The target was a nucleotidyltransferase substrate-binding family protein from Fusobacteriaceae.

Target sequence: MGKRWSEKIKDLENAVSRLDEAIKDSKKIELSTLKDGVIQRFEFTLELSWKILKTYLVNEGIDCVNTPKSVMREAYKAGIIKNGEIWIEMIDDRNLTSHIYSQSMADDIYLRITKKYFKELDLLFHFLKEMNF

Starting minibinder: GKKEKERRKKIKKEIKLLKIQIKLAQTALEIYYSKNGAKYASEFLKFLGEDVDENDHEELAKVLRKKIGEKEKEIKKLEAKLQ

Predicted starting complex, target first:
Amino acid sequence: MGKRWSEKIKDLENAVSRLDEAIKDSKKIELSTLKDGVIQRFEFTLELSWKILKTYLVNEGIDCVNTPKSVMREAYKAGIIKNGEIWIEMIDDRNLTSHIYSQSMADDIYLRITKKYFKELDLLFHFLKEMNF
Amino acid sequence: GKKEKERRKKIKKEIKLLKIQIKLAQTALEIYYSKNGAKYASEFLKFLGEDVDENDHEELAKVLRKKIGEKEKEIKKLEAKLQ
């Protein structure tokens, strides 16, 4: 495991931690700006996650991983992620975040983040932290 | 031909995926005594179709070793198809 892998894992650790913090803050006071912060930190954490997975898969000789969804399909096949359907949903929601037209859309994405997406991101972080790469 | 080249490419990819899964199982065997490692091992085994309680550390290790052996045999079978 080179210095660059440990740096990537540290970046993901920080992103997951900051997302957790935003979720906890958003539950203390119901404010739309706090929900926006959760969504923003979710976007960043998801971006790091699929890029780190791509790096690992390419290093293991798995080619044709050029899109976030292709990375998740290969990670699922390898057993790195368990809930491939949730990861596909996360990618779709991340693509929607640039086009949120209503508070209802934002609330729906926020709820999915707090109820199931954070758990998947956190599980992946802890899984990757233990890998000998 | 092209058809045989694609068949061999698919087989080689399957072998690489199995090797990754062996590495993941070996990682689980290094860490299963800890709370987080036991959870990691249990979740990985569940992906492989095995429902093992994360608190049953002896069973976690036993089933992980079994899965490694099964995957090593599968790799040998696939490698024979490339000969």
């Amino acid at each position: 495991m080179g210095k660059r892998w440990s740096e990537k894992i540290k970046d993901l650790e920080n992103a997951v931690s900051r997302l957790d913090e935003a979720i906890k803050d958003s539950k203390k006071i119901e404010l739309s700006t706090l929900k926006d912060g959760v969504i923003q930190r979710f976007e960043f954490t998801l971006e790091l996650s699929w890029k780190i997975l791509k790096t690992y898969l390419v290093n293991e000789g798995i080619d044709c991983v050029n899109t976030p969804k292709s990375v998740m399909r290969e990670a699922y096949k390898a057993g790195i992620i368990k809930n491939g359907e949730i990861w596909i949903e996360m990618i779709d929601d991340r693509n929607l975040t640039s086009h949120i037209y209503s508070q209802s859309m934002a609330d729906d994405i926020y709820l999915r983040i707090t109820k199931k997406y954070f758990k998947e991101l956190d599980l992946l972080f802890h899984f990757l932290k233990e890998m000998n790469f | 031909g092209k058809k045989e080249k694609e068949r061999r490419k698919k087989i080689k990819k399957e072998i690489k995926l199995l090797k990754i899964q062996i590495k993941l199982a070996q990682t689980a065997l290094e860490i299963y005594y800890s709370k987080n490692g036991a959870k990691y091992a249990s979740e990985f085994l569940k992906f492989l179709g095995e429902d093992v309680d994360e608190n049953d550390h002896e069973e976690l290790a036993k089933v992980l070793r079994k899965k490694i052996g099964e995957k090593e045999k599968e790799i040998k079978k696939l490698e024979a198809k490339l000969q």

The structures and the effect of every mutation came from computer predictions, not from measurements.

The first mutant put I20→L and Q21→Y into helix 1 of the starting binder, and was predicted to be very harmful. I20 had nestled among the target's Y56, E60, I62 and A78, while Q21 had hydrogen-bonded to the backbone of target K77. The mutant could not be placed reliably on the target, and neither mutation could be blamed alone. The starting design remained the template, the best design so far and the basis for the next mutant.

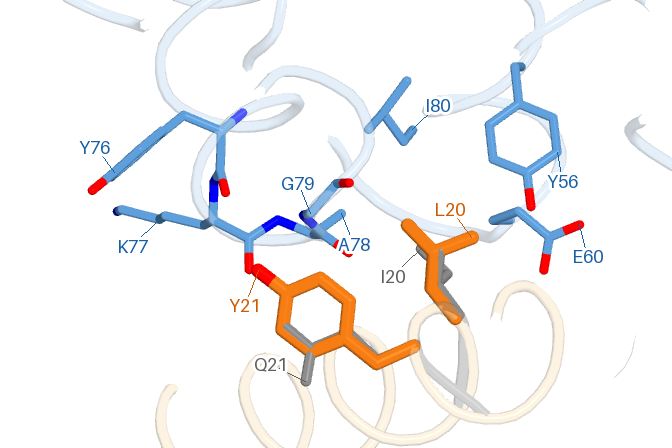
I20→L and Q21→Y overlaid on the template's pose, with old side chains in gray, new ones in orange and target residues, including Y56, E60, K77 and A78, in blue. Dashes in these pictures mark polar contacts in a single prediction; some don't hold up in repeat predictions, and the text doesn't count them.

Pairing I20→M with Y40→V was predicted to be strongly harmful. This altered both I20's contact patch and the helix 2 tyrosine that had rested on target F127. No dependable binding arrangement emerged to show which mattered more.

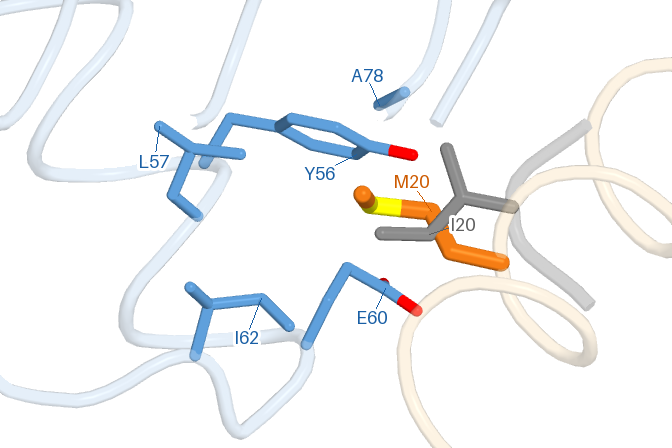
I20→M beside target Y56, L57, E60, I62 and A78.

T27→H, in helix 1, came out as harmful in the prediction. The threonine had sat against target E130. A histidine ring may have been too bulky there, though the modelled complex was too uncertain to confirm it.

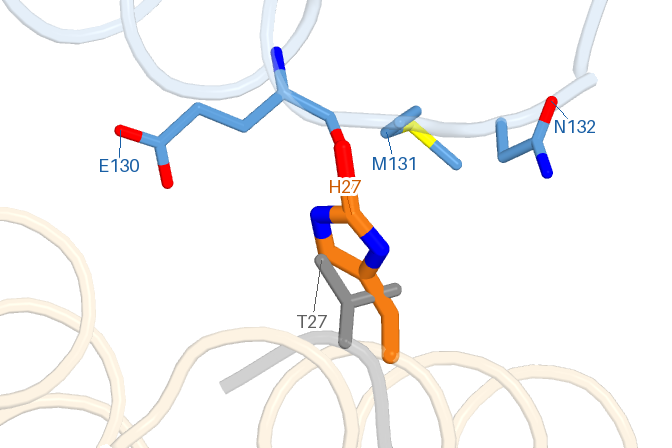
T27→H with target E130, M131 and N132.

F47→W, in helix 2, was predicted to be very helpful. Phenylalanine had touched target Y76 and G79. Tryptophan kept those contacts, spread onto target K77, A78 and K82, and hydrogen-bonded to the backbone of Y76. Its larger ring and its NH donor, which phenylalanine lacks, probably suited this spot where a target helix gives way to a loop. This mutant became the template.

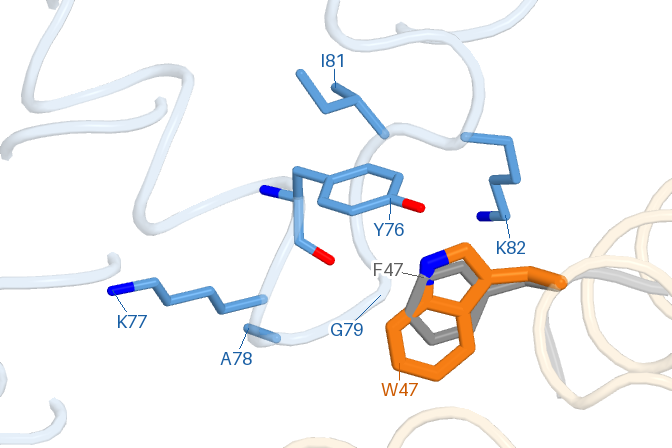
F47→W among target Y76, K77, A78, G79 and K82.

For I20→K, the predicted effect was severely harmful. The binder no longer had a clear position on the target. A likely reason was the cost of burying a charge against target Y56, I62 and A78, even with the acidic E60 nearby.

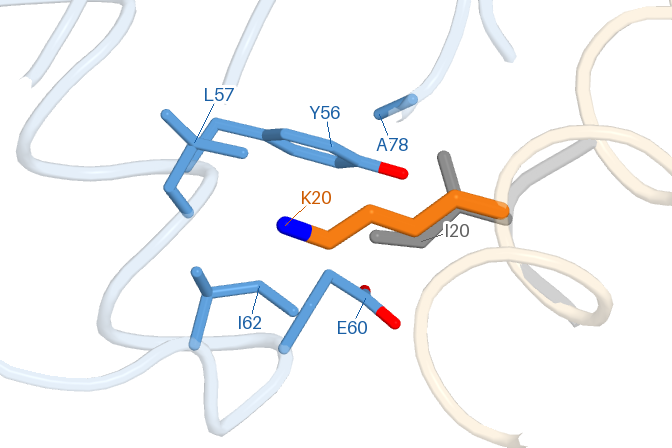
I20→K overlaid on the template's pose, near target Y56, E60, I62 and A78.

I20→L on its own was predicted to be very harmful. Leucine still met target Y56, E60 and A78 but missed I62. Nearby, binder K16 lost its hydrogen bond to the backbone of target G61, and binder L17 and L24 came away from target I62 and G79, respectively. Since leucine and isoleucine differ only in branching, the site seemed to need a particular shape as well as hydrophobicity.

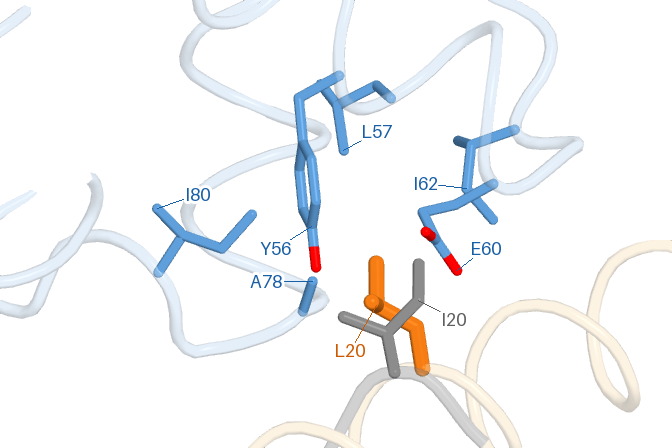
I20→L with target Y56, E60, I62, A78 and I80.

The helix 2 charge reversal E43→K was predicted to be harmful. Glutamate had only grazed target K82, and lysine only grazed target L123, but binder W47 lost its hydrogen bond to the backbone of target Y76. A positive charge near K82 may have nudged the helix out of position.

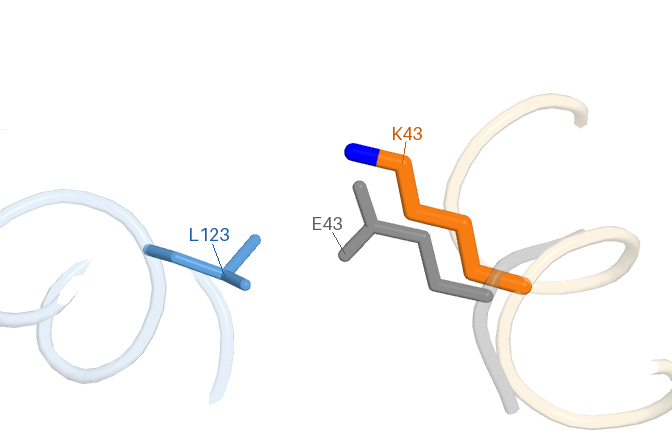
E43→K next to target L123.

L24→V, in helix 1, registered as helpful in the prediction. Valine kept leucine's contacts with target G79, I80 and F127 and gave up M131. Binder T27 now reached target F127, binder N36 reached target H126, and binder Y40 hydrogen-bonded to the backbone of target I80, although W47 lost touch with target A78. The shorter side chain may have let its neighbours settle closer. V24 joined W47 in the template.

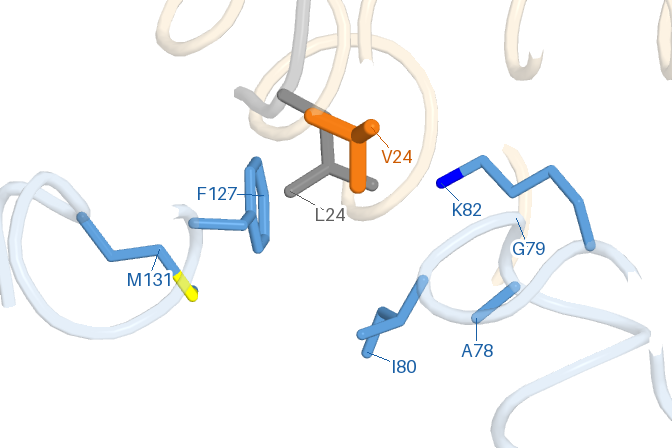
L24→V among target G79, I80, F127 and M131.

Together, K13→Y and V24→F were predicted to be harmful. Y13, in helix 1, exchanged a salt bridge to target E74 for a hydrogen bond and lay against target I62. F24 added contacts with target Y56 and M131, while binder L17 slipped off I62. The lost charge pair or the extra bulk at 24 could have been responsible, and the added contacts did not make up for it.

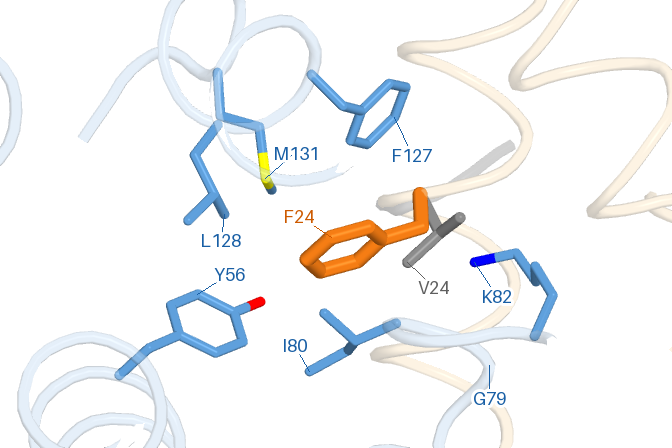
V24→F with target Y56, I80, F127 and M131.

The combination of E30→K in helix 1 and N36→M in helix 2 was predicted to be helpful. E30 had hardly reached target E130, whereas K30 hydrogen-bonded to its backbone. M36 extended the asparagine's contact with target H126 to D122 and L123, and binder K39 also came to rest on L123. Removing a negative charge near E130 and covering more of that target helix were both plausible gains, but neither was tested separately. Both mutations entered the template.

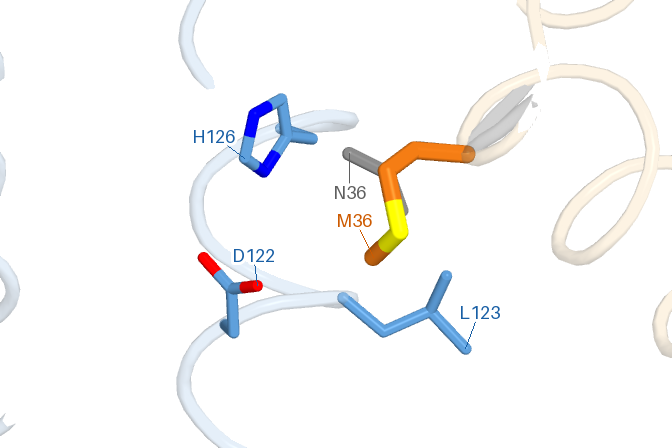
N36→M against target D122, L123 and H126.

With T27→P, the prediction was a very harmful change. Proline kept the contact with target E130 and traded F127 for M131. Binder K30 lost its hydrogen bond, and binder I20 and K39 parted from target Y56 and L123, respectively. Proline has no backbone NH to bond within a helix, so it probably distorted helix 1.

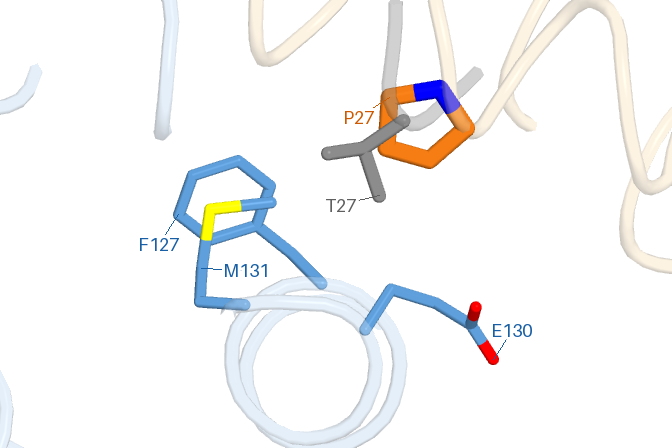
T27→P near target F127, E130 and M131.

T27→K plus K30→A was predicted to be highly harmful. K27 formed hydrogen bonds to the backbone of target H126 and F127, but A30 made no lasting contact. Binder Y40 lost its bond to target I80, and binder I20 and I31 separated from target Y56 and E130, respectively. A long side chain at 27 may have shifted the binder, though removing K30 could also have contributed.

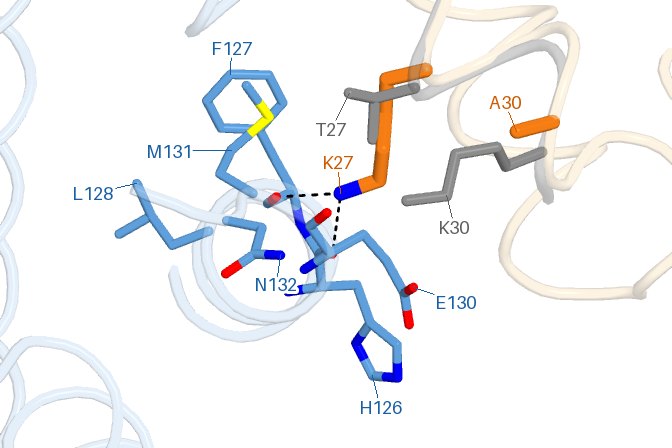
T27→K and K30→A with target H126, F127, E130 and M131.

A mutant carrying V24→Y and W47→E was predicted to be very harmful. It yielded no trustworthy complex. V24 and W47 had both lain against the target loop around G79, so crowding at 24, losing the broad ring at 47, or both could have undone the fit.

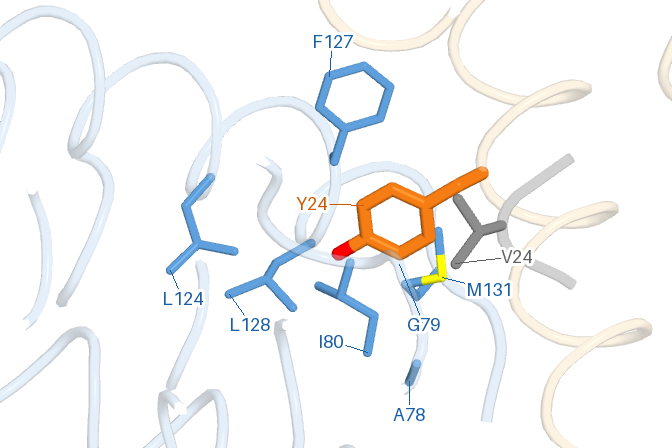
V24→Y among target G79, I80, F127 and M131.

K23→L, in helix 1, had a harmful predicted effect. The salt bridge to target E60 gave way to a nonpolar contact with target M131, and binder I20 lost target Y56. Binder K30 switched from a backbone hydrogen bond to a salt bridge with target E130. The new contacts apparently did not replace what the pairing with E60 had provided.

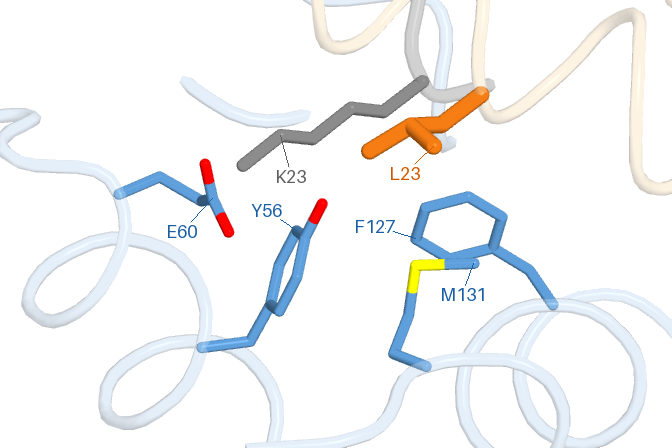
K23→L with target Y56, E60, F127 and M131.

Q21→W was predicted to be strongly harmful. Tryptophan still touched target A78 but lost glutamine's hydrogen bond to the backbone of target K77, and binder W47 also came off K77. A slim polar side chain seemed to suit this position better than a large ring, which was also consistent with the earlier mutant containing Y21.

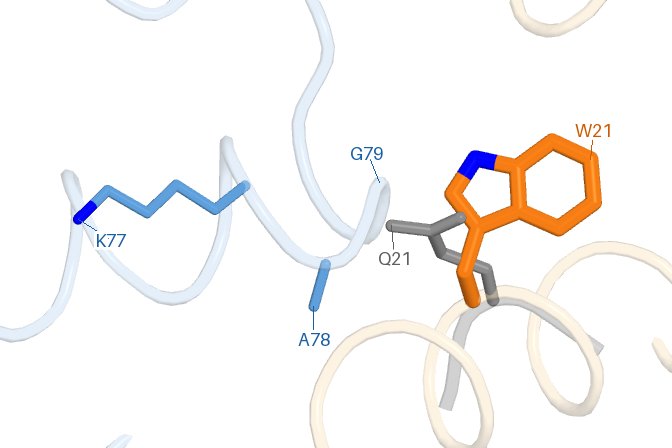
Q21→W beside target K77, A78 and G79.

Making Y40→I and W47→Q at once was harmful, according to the prediction. I40 stayed against target L123 and F127 but had no hydroxyl for the backbone of target I80. Q47 preserved the hydrogen bond to target Y76 but no longer covered K77, G79 or K82. One mutation thus lost a hydrogen bond and the other lost surface, and their costs could not be separated.

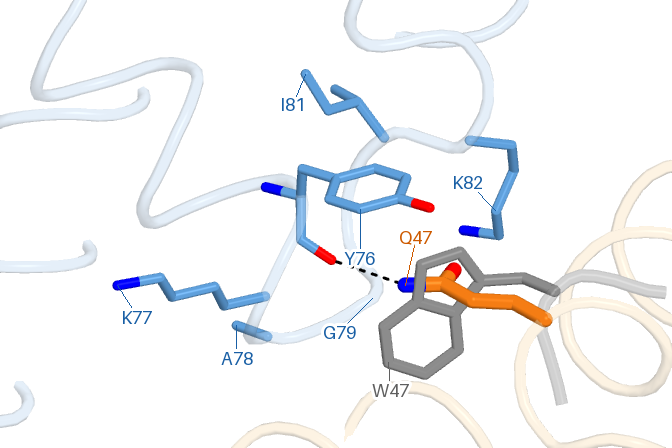
W47→Q with target Y76, K77, G79 and K82.

E43→S was predicted to be harmless, with no real gain either. In this template, E43 leaned on target K82 but also sat near the like-charged target E120, while serine merely brushed K82. Lost contact and relieved repulsion may have cancelled out. This suggested that E43→K had suffered more from adding lysine than from removing glutamate. The template kept E43.

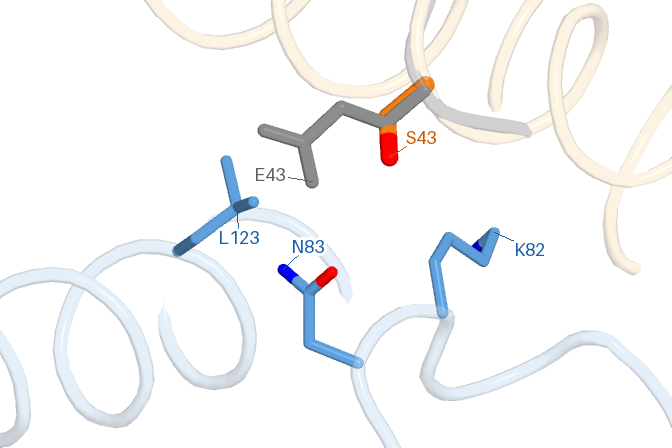
E43→S near target K82, N83 and L123.

The charge reversal K23→E was predicted to be very harmful. No reliable placement of the binder remained. The lysine had paired with target E60, so glutamate probably turned attraction into repulsion, which fit the milder penalty for neutral leucine.

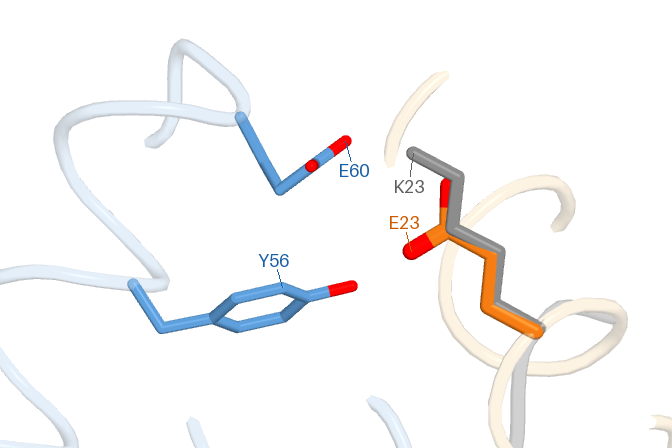
K23→E overlaid on the template's pose, beside target Y56 and E60.

The best design overall carried L24→V, E30→K, N36→M and F47→W. It was predicted to be far better than the start, and its interface was modelled with confidence.

Final minibinder: GKKEKERRKKIKKEIKLLKIQIKVAQTALKIYYSKMGAKYASEFLKWLGEDVDENDHEELAKVLRKKIGEKEKEIKKLEAKLQ

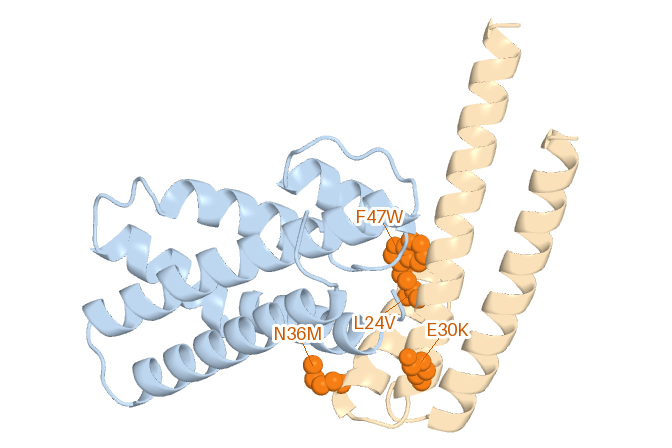
The whole final complex, with the target in pale blue, the binder in pale orange and the side chains that differ from the start as orange spheres.

On binder helix 1, the predictions favored isoleucine at 20 against target Y56, I62 and A78, glutamine at 21 for the backbone of target K77, and lysine at 23 opposite target E60. They also favored compact side chains near target F127, namely valine at 24 and threonine at 27. On helix 2, they favored tryptophan at 47, which combined broad contact with a hydrogen bond to the target backbone. Tyrosine at 40 offered similar chemistry, although it was only changed alongside other mutations. Lysine at 30 and methionine at 36 were favored as a pair along the target helix from D122 to E130.

The predictions disfavored replacing binder I20, even with leucine, as well as a large ring at 21, loss of the positive charge at 23, histidine or proline at 27, and lysine at 43. Aromatic residues at 24 also looked unfavorable, though only double mutants tested them. In several mutants a new contact came with the loss of established ones, so the predictions favored additions that left I20 seated and the backbone hydrogen bonds intact.